Mutational analysis of an antibody Fv designed against a Loktanella arginine transporter

Target sequence: MRIIFLGLALVTLNSCGAGVRGEMGKACMASGRSAANSALCSCVQKTANGTLTNRDQKLASTFFEDPQKAQDIRQSDSSTHEAFWTRYRKFTGQAERSCR

Starting Fv: VH: QVQLVESGGGLIQPGGSLRLSCAASGFPVDDYFMSWVRQAPGKGLEWVSVIYDNGITYYADSVKGRFTISRDNSKNTLYLQMNSLRAEDTAVYYCARHFLLDLIIAYWGQGTLVTVSS VL: QSALTQPPSASGSPGQSVTISCTGTSSVINKKSPFSWYQQHPGKAPKLMIYEDSERFSGVPDRFSGSKSGNTASLTVSGLQAEDEADYYCSSYIGNDKQYVFGGGTKLTVL

This is the structural model for those sequences.
């Protein structure tokens, strides 16, 4: 995990639990995973905040229950879906680099 | 660090069964999509099966009905149950982890060899 | 017979550039299908190099680049080095069939 520790300069990164209250973090925590992982889901929310719009996050939060929906959007010819997918792949690439 | 270690390969006669295991470390196995990919000796890569983080599974047509992907989250282990084995199932079997929430295969184990021969 | 076609071999001299192609049939692979590229040295597991057509995976040197036009993906290795000698596989996902497919592989030789 790439949580930057928050001594005096590191306090801003010691936010376990806070990220799970965003829409992505809540969906991540609620997804039926065998162990709720607040560190992972907080990282997912933090990464989403830097890569996805609020509207994107609302859409992407639905993928935790229905991963096939993401694939349907990737295949869509809609220009709105194409733009979303470009941002979404940056989100997933960044999450893979930054989250465990 | 992400680590995947396959085991359970060996020599088996046609019609037999084997169960492969993949011990995962550095991440919970049910947080990610996980796949099995195989490679026949001297041949290319062939995707076999995926299990999604929510437990939904898909299979290549060549193994559908004979192979079952599963996991045991308490042991952090992925499995491939292979039934009704055929000579063409002979391959090195790799366990692989995808990106978080994506179908991109990112990390691979070292593989375990399955030989199906009379 | 993979849905993705690669040349069986490619070669180049040190310092040169080599491009490996990967072409899908439009009946199986469409222009929205993302392509990934994997490197495999003899006796080793595959290693992800490029994903989503052109994104380099962590730790991959910038002399590896990917592109896509229509149903054809390309991997370019510039500044060719001896360690680049390996097998290279493209891959993609067929959403309607829920299938992940690999090309037949290209053996890259550094002369």
């Amino acid at each position: 995990m790439r949580i930057i520790f928050l001594g005096l300069a590191l306090v801003t990164l010691n936010s376990c639990g806070a990220g799970v209250r965003g829409e992505m973090g809540k969906a991540c925590m609620a997804s039926g995973r065998s162990a709720a992982n607040s560190a992972l889901c907080s990282c997912v929310q933090k990464t989403a905040n830097g890569t996805l719009t609020n509207r994107d996050q609302k859409l992407a939060s639905t993928f935790f229950e229905d991963p096939q929906k993401a694939q349907d959007i990737r295949q869509s010819d809609s220009s709105t879906h194409e733009a979303f997918w470009t941002r979404y792949r940056k989100f997933t690439g960044q999450a893979e680099r930054s989250c465990r | 660090q992400v680590q995947l270690v396959e085991s359970g390969g060996g020599l088996i006669q046609p019609g037999g069964s084997l169960r492969l295991s993949c011990a995962a470390s550095g991440f919970p196995v049910d947080d990610y999509f996980m796949s099995w990919v195989r490679q026949a000796p001297g041949k290319g890569l062939e995707w076999v099966s995926v299990i999604y983080d929510n437990g939904i599974t898909y299979y290549a047509d060549s193994v559908k009905g004979r192979f079952t992907i599963s996991r045991d989250n308490s042991k952090n282990t992925l499995y491939l149950q292979m039934n009704s084995l055929r000579a063409e199932d002979t391959a090195v079997y790799y366990c692989a982890r995808h990106f978080l929430l994506d179908l991109i295969i990112a990390y691979w184990g070292q593989g375990t060899l399955v030989t199906v021969s009379s | 017979q993979s849905a993705l076609t690669q040349p069986p071999s490619a070669s180049g001299s040190p310092g040169q550039s080599v491009t490996i192609s990967c072409t899908g049939t439009s009946s199986v692979i469409n222009k929205k299908s993302p392509f990934s590229w994997y490197q495999q040295h003899p006796g080793k597991a595959p290693k992800l190099m490029i994903y989503e057509d052109s994104e380099r995976f962590s730790g991959v040197p910038d002399r590896f680049s990917g592109s896509k036009s229509g149903n054809t993906a390309s991997l370019t290795v510039s500044g060719l080095q001896a360690e680049d000698e390996a097998d290279y596989y493209c891959s993609s996902y067929i959403g309607n069939d829920k299938q992940y497919v690999f090309g037949g592989g290209t053996k890259l030789t550094v002369l």

Residues are numbered sequentially along each chain; H: and L: mark the antibody's heavy and light chains, and target residues carry no prefix. The site was largely helical. In the starting design, H:Leu100 and H:Leu101 of CDR-H3 lay against a hydrophobic patch comprising Leu40, Phe64 and Phe91, while Arg33, Glu82, Arg89 and Glu96 formed salt bridges with the antibody.

All structures and binding outcomes were computed, and none was tested experimentally. Each design was derived from and compared with the best one so far, termed the parent.

(1) With tryptophan in place of H:Phe99 and threonine in place of H:Leu101, the Fv was predicted to bind far worse. These CDR-H3 residues had rested on Glu96 and on Phe64 and Phe91, respectively. The mutant could not be positioned reliably, so crowding by tryptophan and loss of hydrophobic contact with threonine remained conjectures.

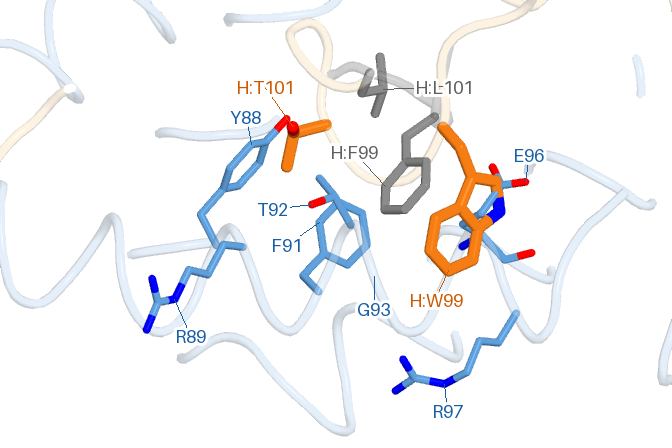
H:Trp99 and H:Thr101 overlaid on the parent's pose near Tyr88, Phe91 and Glu96, with old side chains gray, new ones orange and target residues blue. These views use one predicted model apiece and draw its polar contacts as dashes; the description keeps to bonds found in a majority of the models.

(2) Asparagine in place of H:Asp30 and proline in place of L:Asn30 left predicted binding about the same. In CDR-H1, hydrogen bonds to Arg33 and Ser34 disappeared; in CDR-L1, a hydrogen bond to Gln75 gave way to packing. These bonds may have offered little advantage over bonds to water, and the parent was kept.

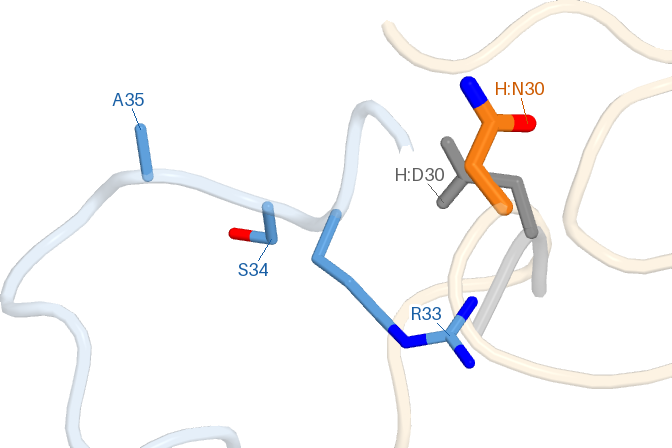
Asparagine in place of H:Asp30, beside Arg33, Ser34 and Ala35.

(3) Tyrosine in place of H:Phe99 and asparagine in place of H:Asp102 made binding less likely, by the model. The phenylalanine had contacted Glu96, and the aspartate had hydrogen-bonded to Thr92. No dependable binding geometry emerged to show what the added hydroxyl or lost charge did.

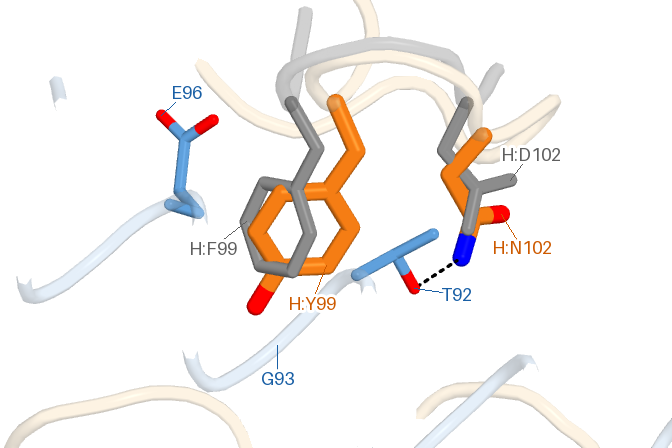
The H:Tyr99 and H:Asn102 mutations with Thr92, Gly93 and Glu96.

(4) A design with isoleucine in place of H:Phe99 and leucine in place of L:Gly95 was predicted to bind better and became the parent. Isoleucine preserved the Glu96 contact. In CDR-L3, where glycine had only grazed the target, leucine lay across Gln71, Asp72 and Gln75. H:Leu100 also reached Ala95 and H:Leu101 reached Val44, although H:Asp102 lost its packing against Thr92. Greater surface burial plausibly helped, but neither mutation was tested alone.

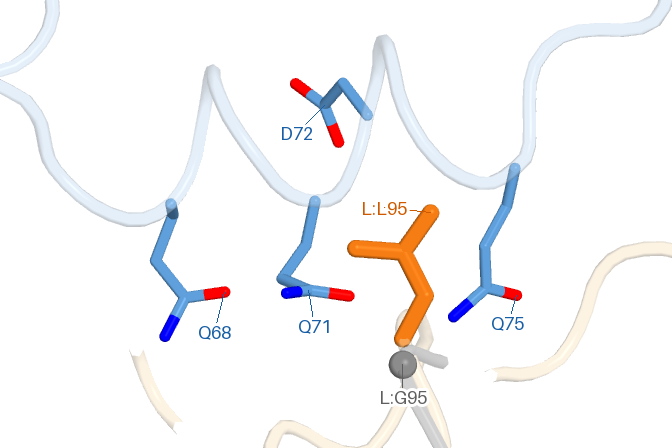
Leucine in place of L:Gly95, with Gln68, Gln71, Asp72 and Gln75.

(5) Threonine in place of H:Ile104 and arginine in place of L:Lys32 made the Fv more likely to bind, by the model, and both were retained. Neither residue at H:104 contacted the target consistently. The CDR-L1 arginine kept lysine's contacts with Arg74, Gln75 and Glu82 and added a salt bridge to Asp77. Its broad guanidinium group may have suited the paired carboxylates, though an indirect contribution from threonine remained possible.

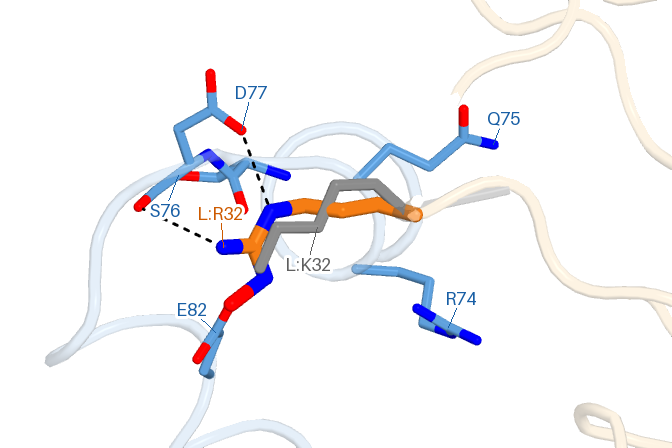
Arginine in place of L:Lys32, with Arg74, Gln75, Asp77 and Glu82.

(6) Alanine in place of L:Ser33 gave better predicted binding and was carried forward. Both side chains only brushed Arg74 and Gln75, leaving no direct explanation. New packing of L:Asn30 against Gln75 and H:Asp31 against Asn37 suggested a subtle resettling of the loops.

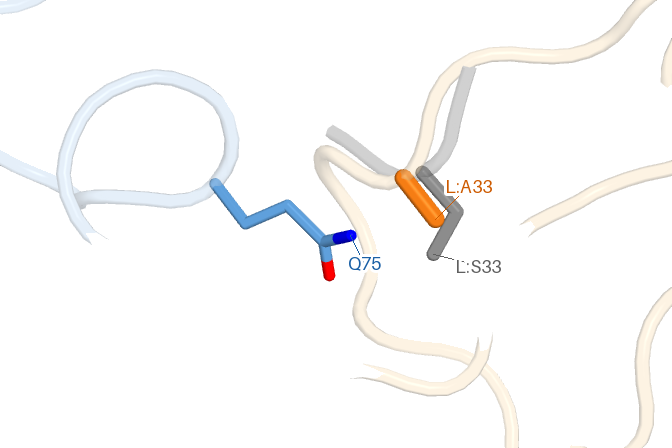
Alanine in place of L:Ser33, near Gln75.

(7) With serine in place of H:Asp30, the design was about as likely to bind, by the model, and was not adopted. The aspartate had only marginal contact with Arg33, Ser34 and Asn37 in this parent, and serine merely skimmed Arg33, so there was apparently little to lose.

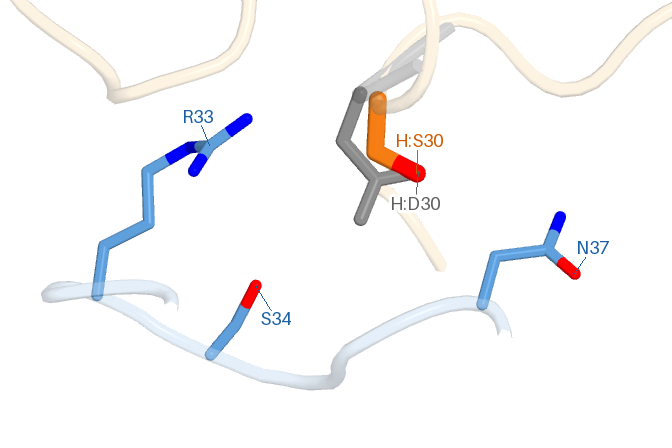
Serine in place of H:Asp30, near Arg33, Ser34 and Asn37.

(8) Leucine in place of H:Asp53 and phenylalanine in place of H:Leu100 produced a design predicted to bind worse. The CDR-H2 leucine touched Arg33 and Phe64 but could not replace the salt bridge to Arg33. Phenylalanine reached Val44 while giving up packing against Glu96, and H:Asn54 lost a hydrogen bond to the Phe64 backbone. The added hydrophobic contacts apparently did not repay these losses, though either mutation could have been responsible.

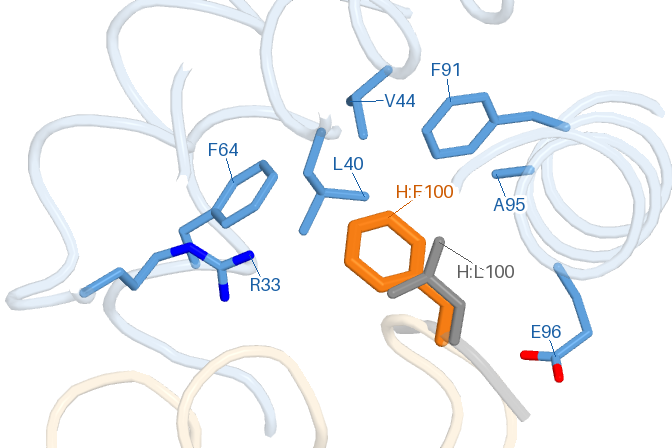
Phenylalanine in place of H:Leu100, among Leu40, Val44, Ala95 and Glu96.

(9) Histidine in place of H:Leu100 and tryptophan in place of L:Glu52 made binding far less likely, by the model. The leucine had covered Leu40 and Ala95, while the CDR-L2 glutamate had paired with Arg74 and hydrogen-bonded to Trp85. The new complex was too uncertain to interpret; a polar ring on the hydrophobic patch and a bulky, uncharged one beside Arg74 were both plausible liabilities.

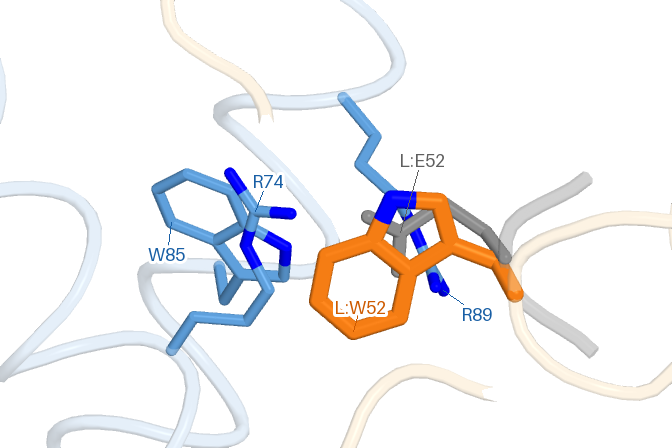
Tryptophan in place of L:Glu52, with Arg74, Trp85 and Arg89.

(10) For isoleucine in place of H:Tyr52 and methionine in place of H:Leu101, the prediction was far worse binding. Isoleucine still met Pro67 from CDR-H2, and methionine kept the contacts with Phe64, Tyr88 and Phe91 but no longer reached Val44. So small a change in contacts did not account for so large a decline.

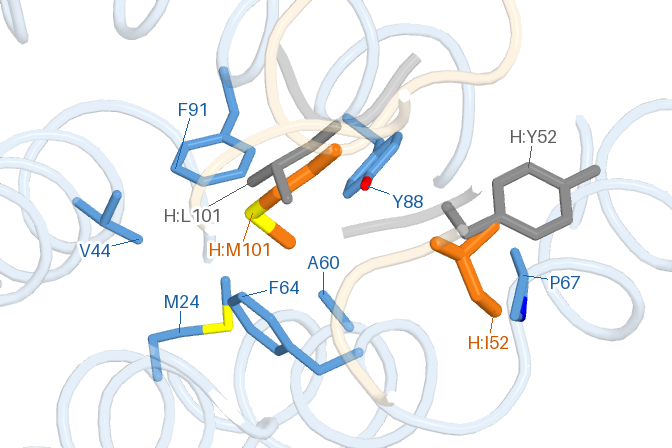
The H:Ile52 and H:Met101 mutations with Val44, Phe64, Pro67 and Phe91.

(11) With leucine in place of L:Pro34, the Fv was predicted to bind far worse. Proline had rested against Arg74 and Gln75, whereas leucine met only Arg74. Packing was also lost between L:Arg32 and Asp77, L:Glu52 and Arg74, and H:Leu100 and Leu40. The compact, rigid proline probably held CDR-L1 in a shape that supported the wider interface.

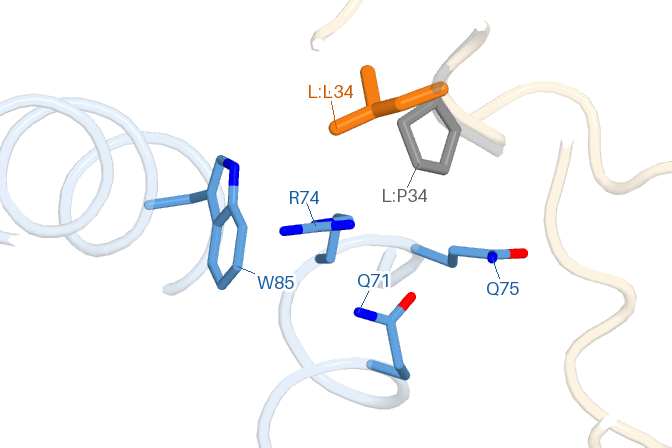
Leucine in place of L:Pro34, with Gln71, Arg74, Gln75 and Trp85.

(12) Isoleucine in place of both H:Tyr32 and H:Leu101 left the design less likely to bind, by the model. The tyrosine's faint contacts with Glu96 and Cys99 vanished, and H:Ile101 left Val44, Phe64 and Phe91, only grazing Thr92. The Fv shifted, and H:Asp31 lost Asn37 and Leu40. A β-branched side chain may have fitted the hydrophobic patch poorly, although its effect was not isolated.

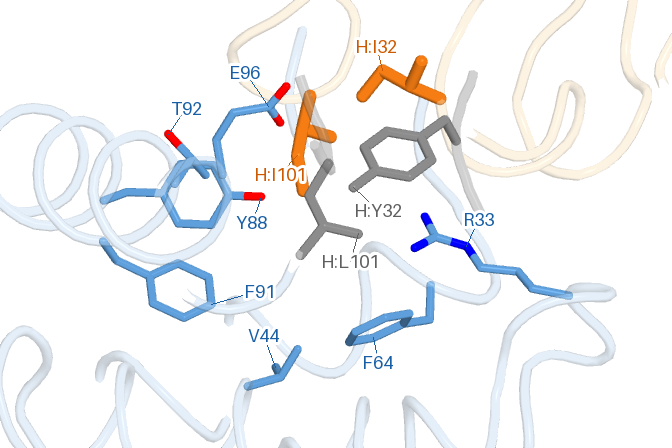
The H:Ile32 and H:Ile101 mutations with Val44, Phe64, Phe91, Thr92 and Glu96.

(13) Glycine in place of H:Asp31 and histidine in place of H:Phe33 yielded a design predicted to bind better, which became the parent. Glycine gave up a salt bridge to Arg33 and a hydrogen bond to Asn37, while histidine lay against Pro67 as phenylalanine had. New hydrogen bonds joined H:Asp30 to Ser34 and Asn37, and the L:Leu95 backbone to Gln68. A more flexible CDR-H1 may have settled more favorably, but the contributions could not be separated.

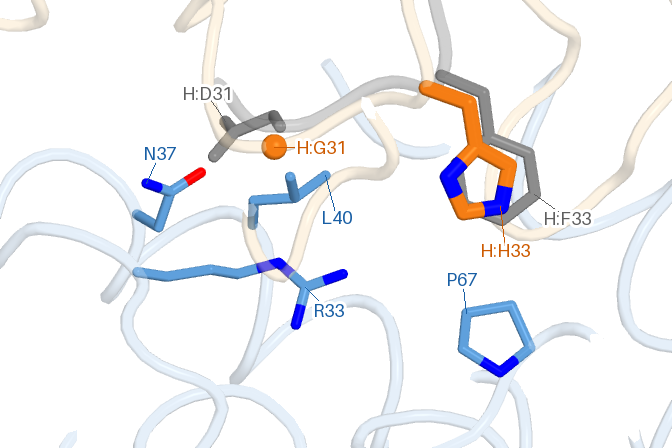
The H:Gly31 and H:His33 mutations with Arg33, Asn37, Leu40 and Pro67.

(14) Aspartate in place of L:Glu55 made little difference to predicted binding and was not retained. Either acid formed a salt bridge from CDR-L2 to Arg89, suggesting that this pairing tolerated a shorter side chain.

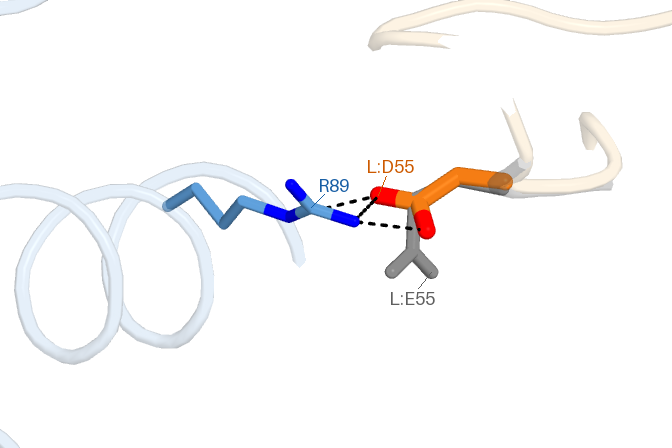
Aspartate in place of L:Glu55, beside Arg89.

(15) With threonine in place of H:Pro28 and serine in place of H:Asp30, the design was predicted to bind about as well as the parent, which was kept. Threonine largely lost proline's contact with Asn37, and serine hydrogen-bonded to Asn37 but no longer to Ser34. The Ser34 bonds again appeared dispensable.

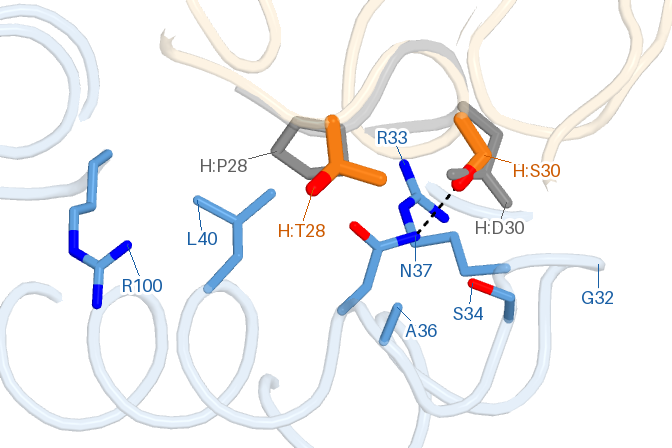
The H:Thr28 and H:Ser30 mutations near Arg33, Ser34 and Asn37.

(16) Tyrosine in place of H:His33 and leucine in place of L:Ala33 left the modeled likelihood of binding essentially unchanged, and neither was adopted. Tyrosine maintained ring packing against Pro67, and leucine, like alanine, scarcely reached Arg74 and Gln75. Gln68 exchanged its hydrogen bond with the L:Leu95 backbone for one with H:Tyr52, possibly an even trade.

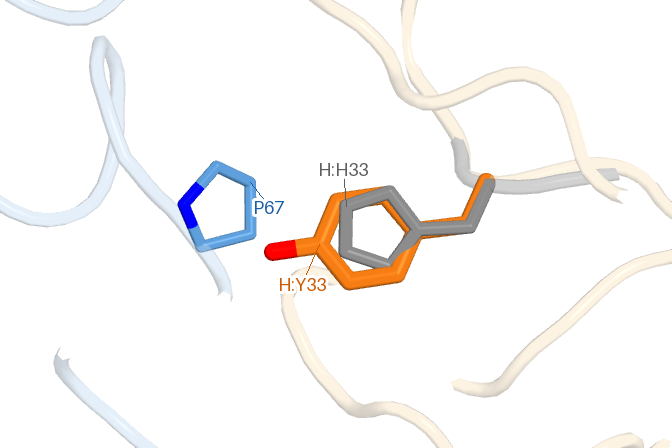
Tyrosine in place of H:His33, beside Pro67.

Design 13 was the best overall and was predicted to bind far better than the starting Fv, with a confidently modeled interface. It carried H:Gly31, H:His33, H:Ile99, H:Thr104, L:Arg32, L:Ala33 and L:Leu95.

Final Fv: VH: QVQLVESGGGLIQPGGSLRLSCAASGFPVDGYHMSWVRQAPGKGLEWVSVIYDNGITYYADSVKGRFTISRDNSKNTLYLQMNSLRAEDTAVYYCARHILLDLTIAYWGQGTLVTVSS VL: QSALTQPPSASGSPGQSVTISCTGTSSVINKRAPFSWYQQHPGKAPKLMIYEDSERFSGVPDRFSGSKSGNTASLTVSGLQAEDEADYYCSSYILNDKQYVFGGGTKLTVL

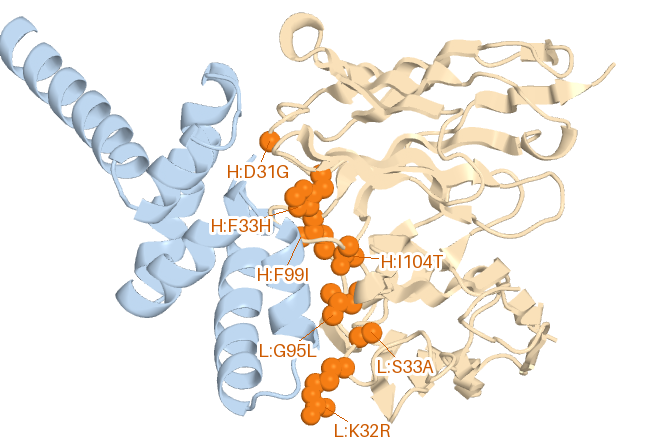
The whole final complex, with the target pale blue, the Fv pale orange and side chains differing from the start shown as orange spheres.

The predictions favored an aliphatic center, with H:Leu100 on Leu40 and Ala95, H:Leu101 on Val44, Phe64 and Phe91, and H:Ile99 against Glu96. Around it they favored complementary charges: H:Asp53 for Arg33, L:Glu52 for Arg74, either acid at L:55 for Arg89, and L:Arg32 for Asp77 and Glu82. The stretch from Gln71 to Gln75 was best served by L:Leu95 and L:Pro34, with alanine preferred to serine at L:33. Pro67 accepted different aromatic rings at H:33, and H:30 tolerated each small polar residue tried.

The clearest change to avoid was leucine in place of L:Pro34. Predicted binding also fell in every design that replaced H:Leu100 or H:Leu101, enlarged the ring at H:99, or removed the acid at H:53 or L:52, although each of these warnings rested on paired mutations.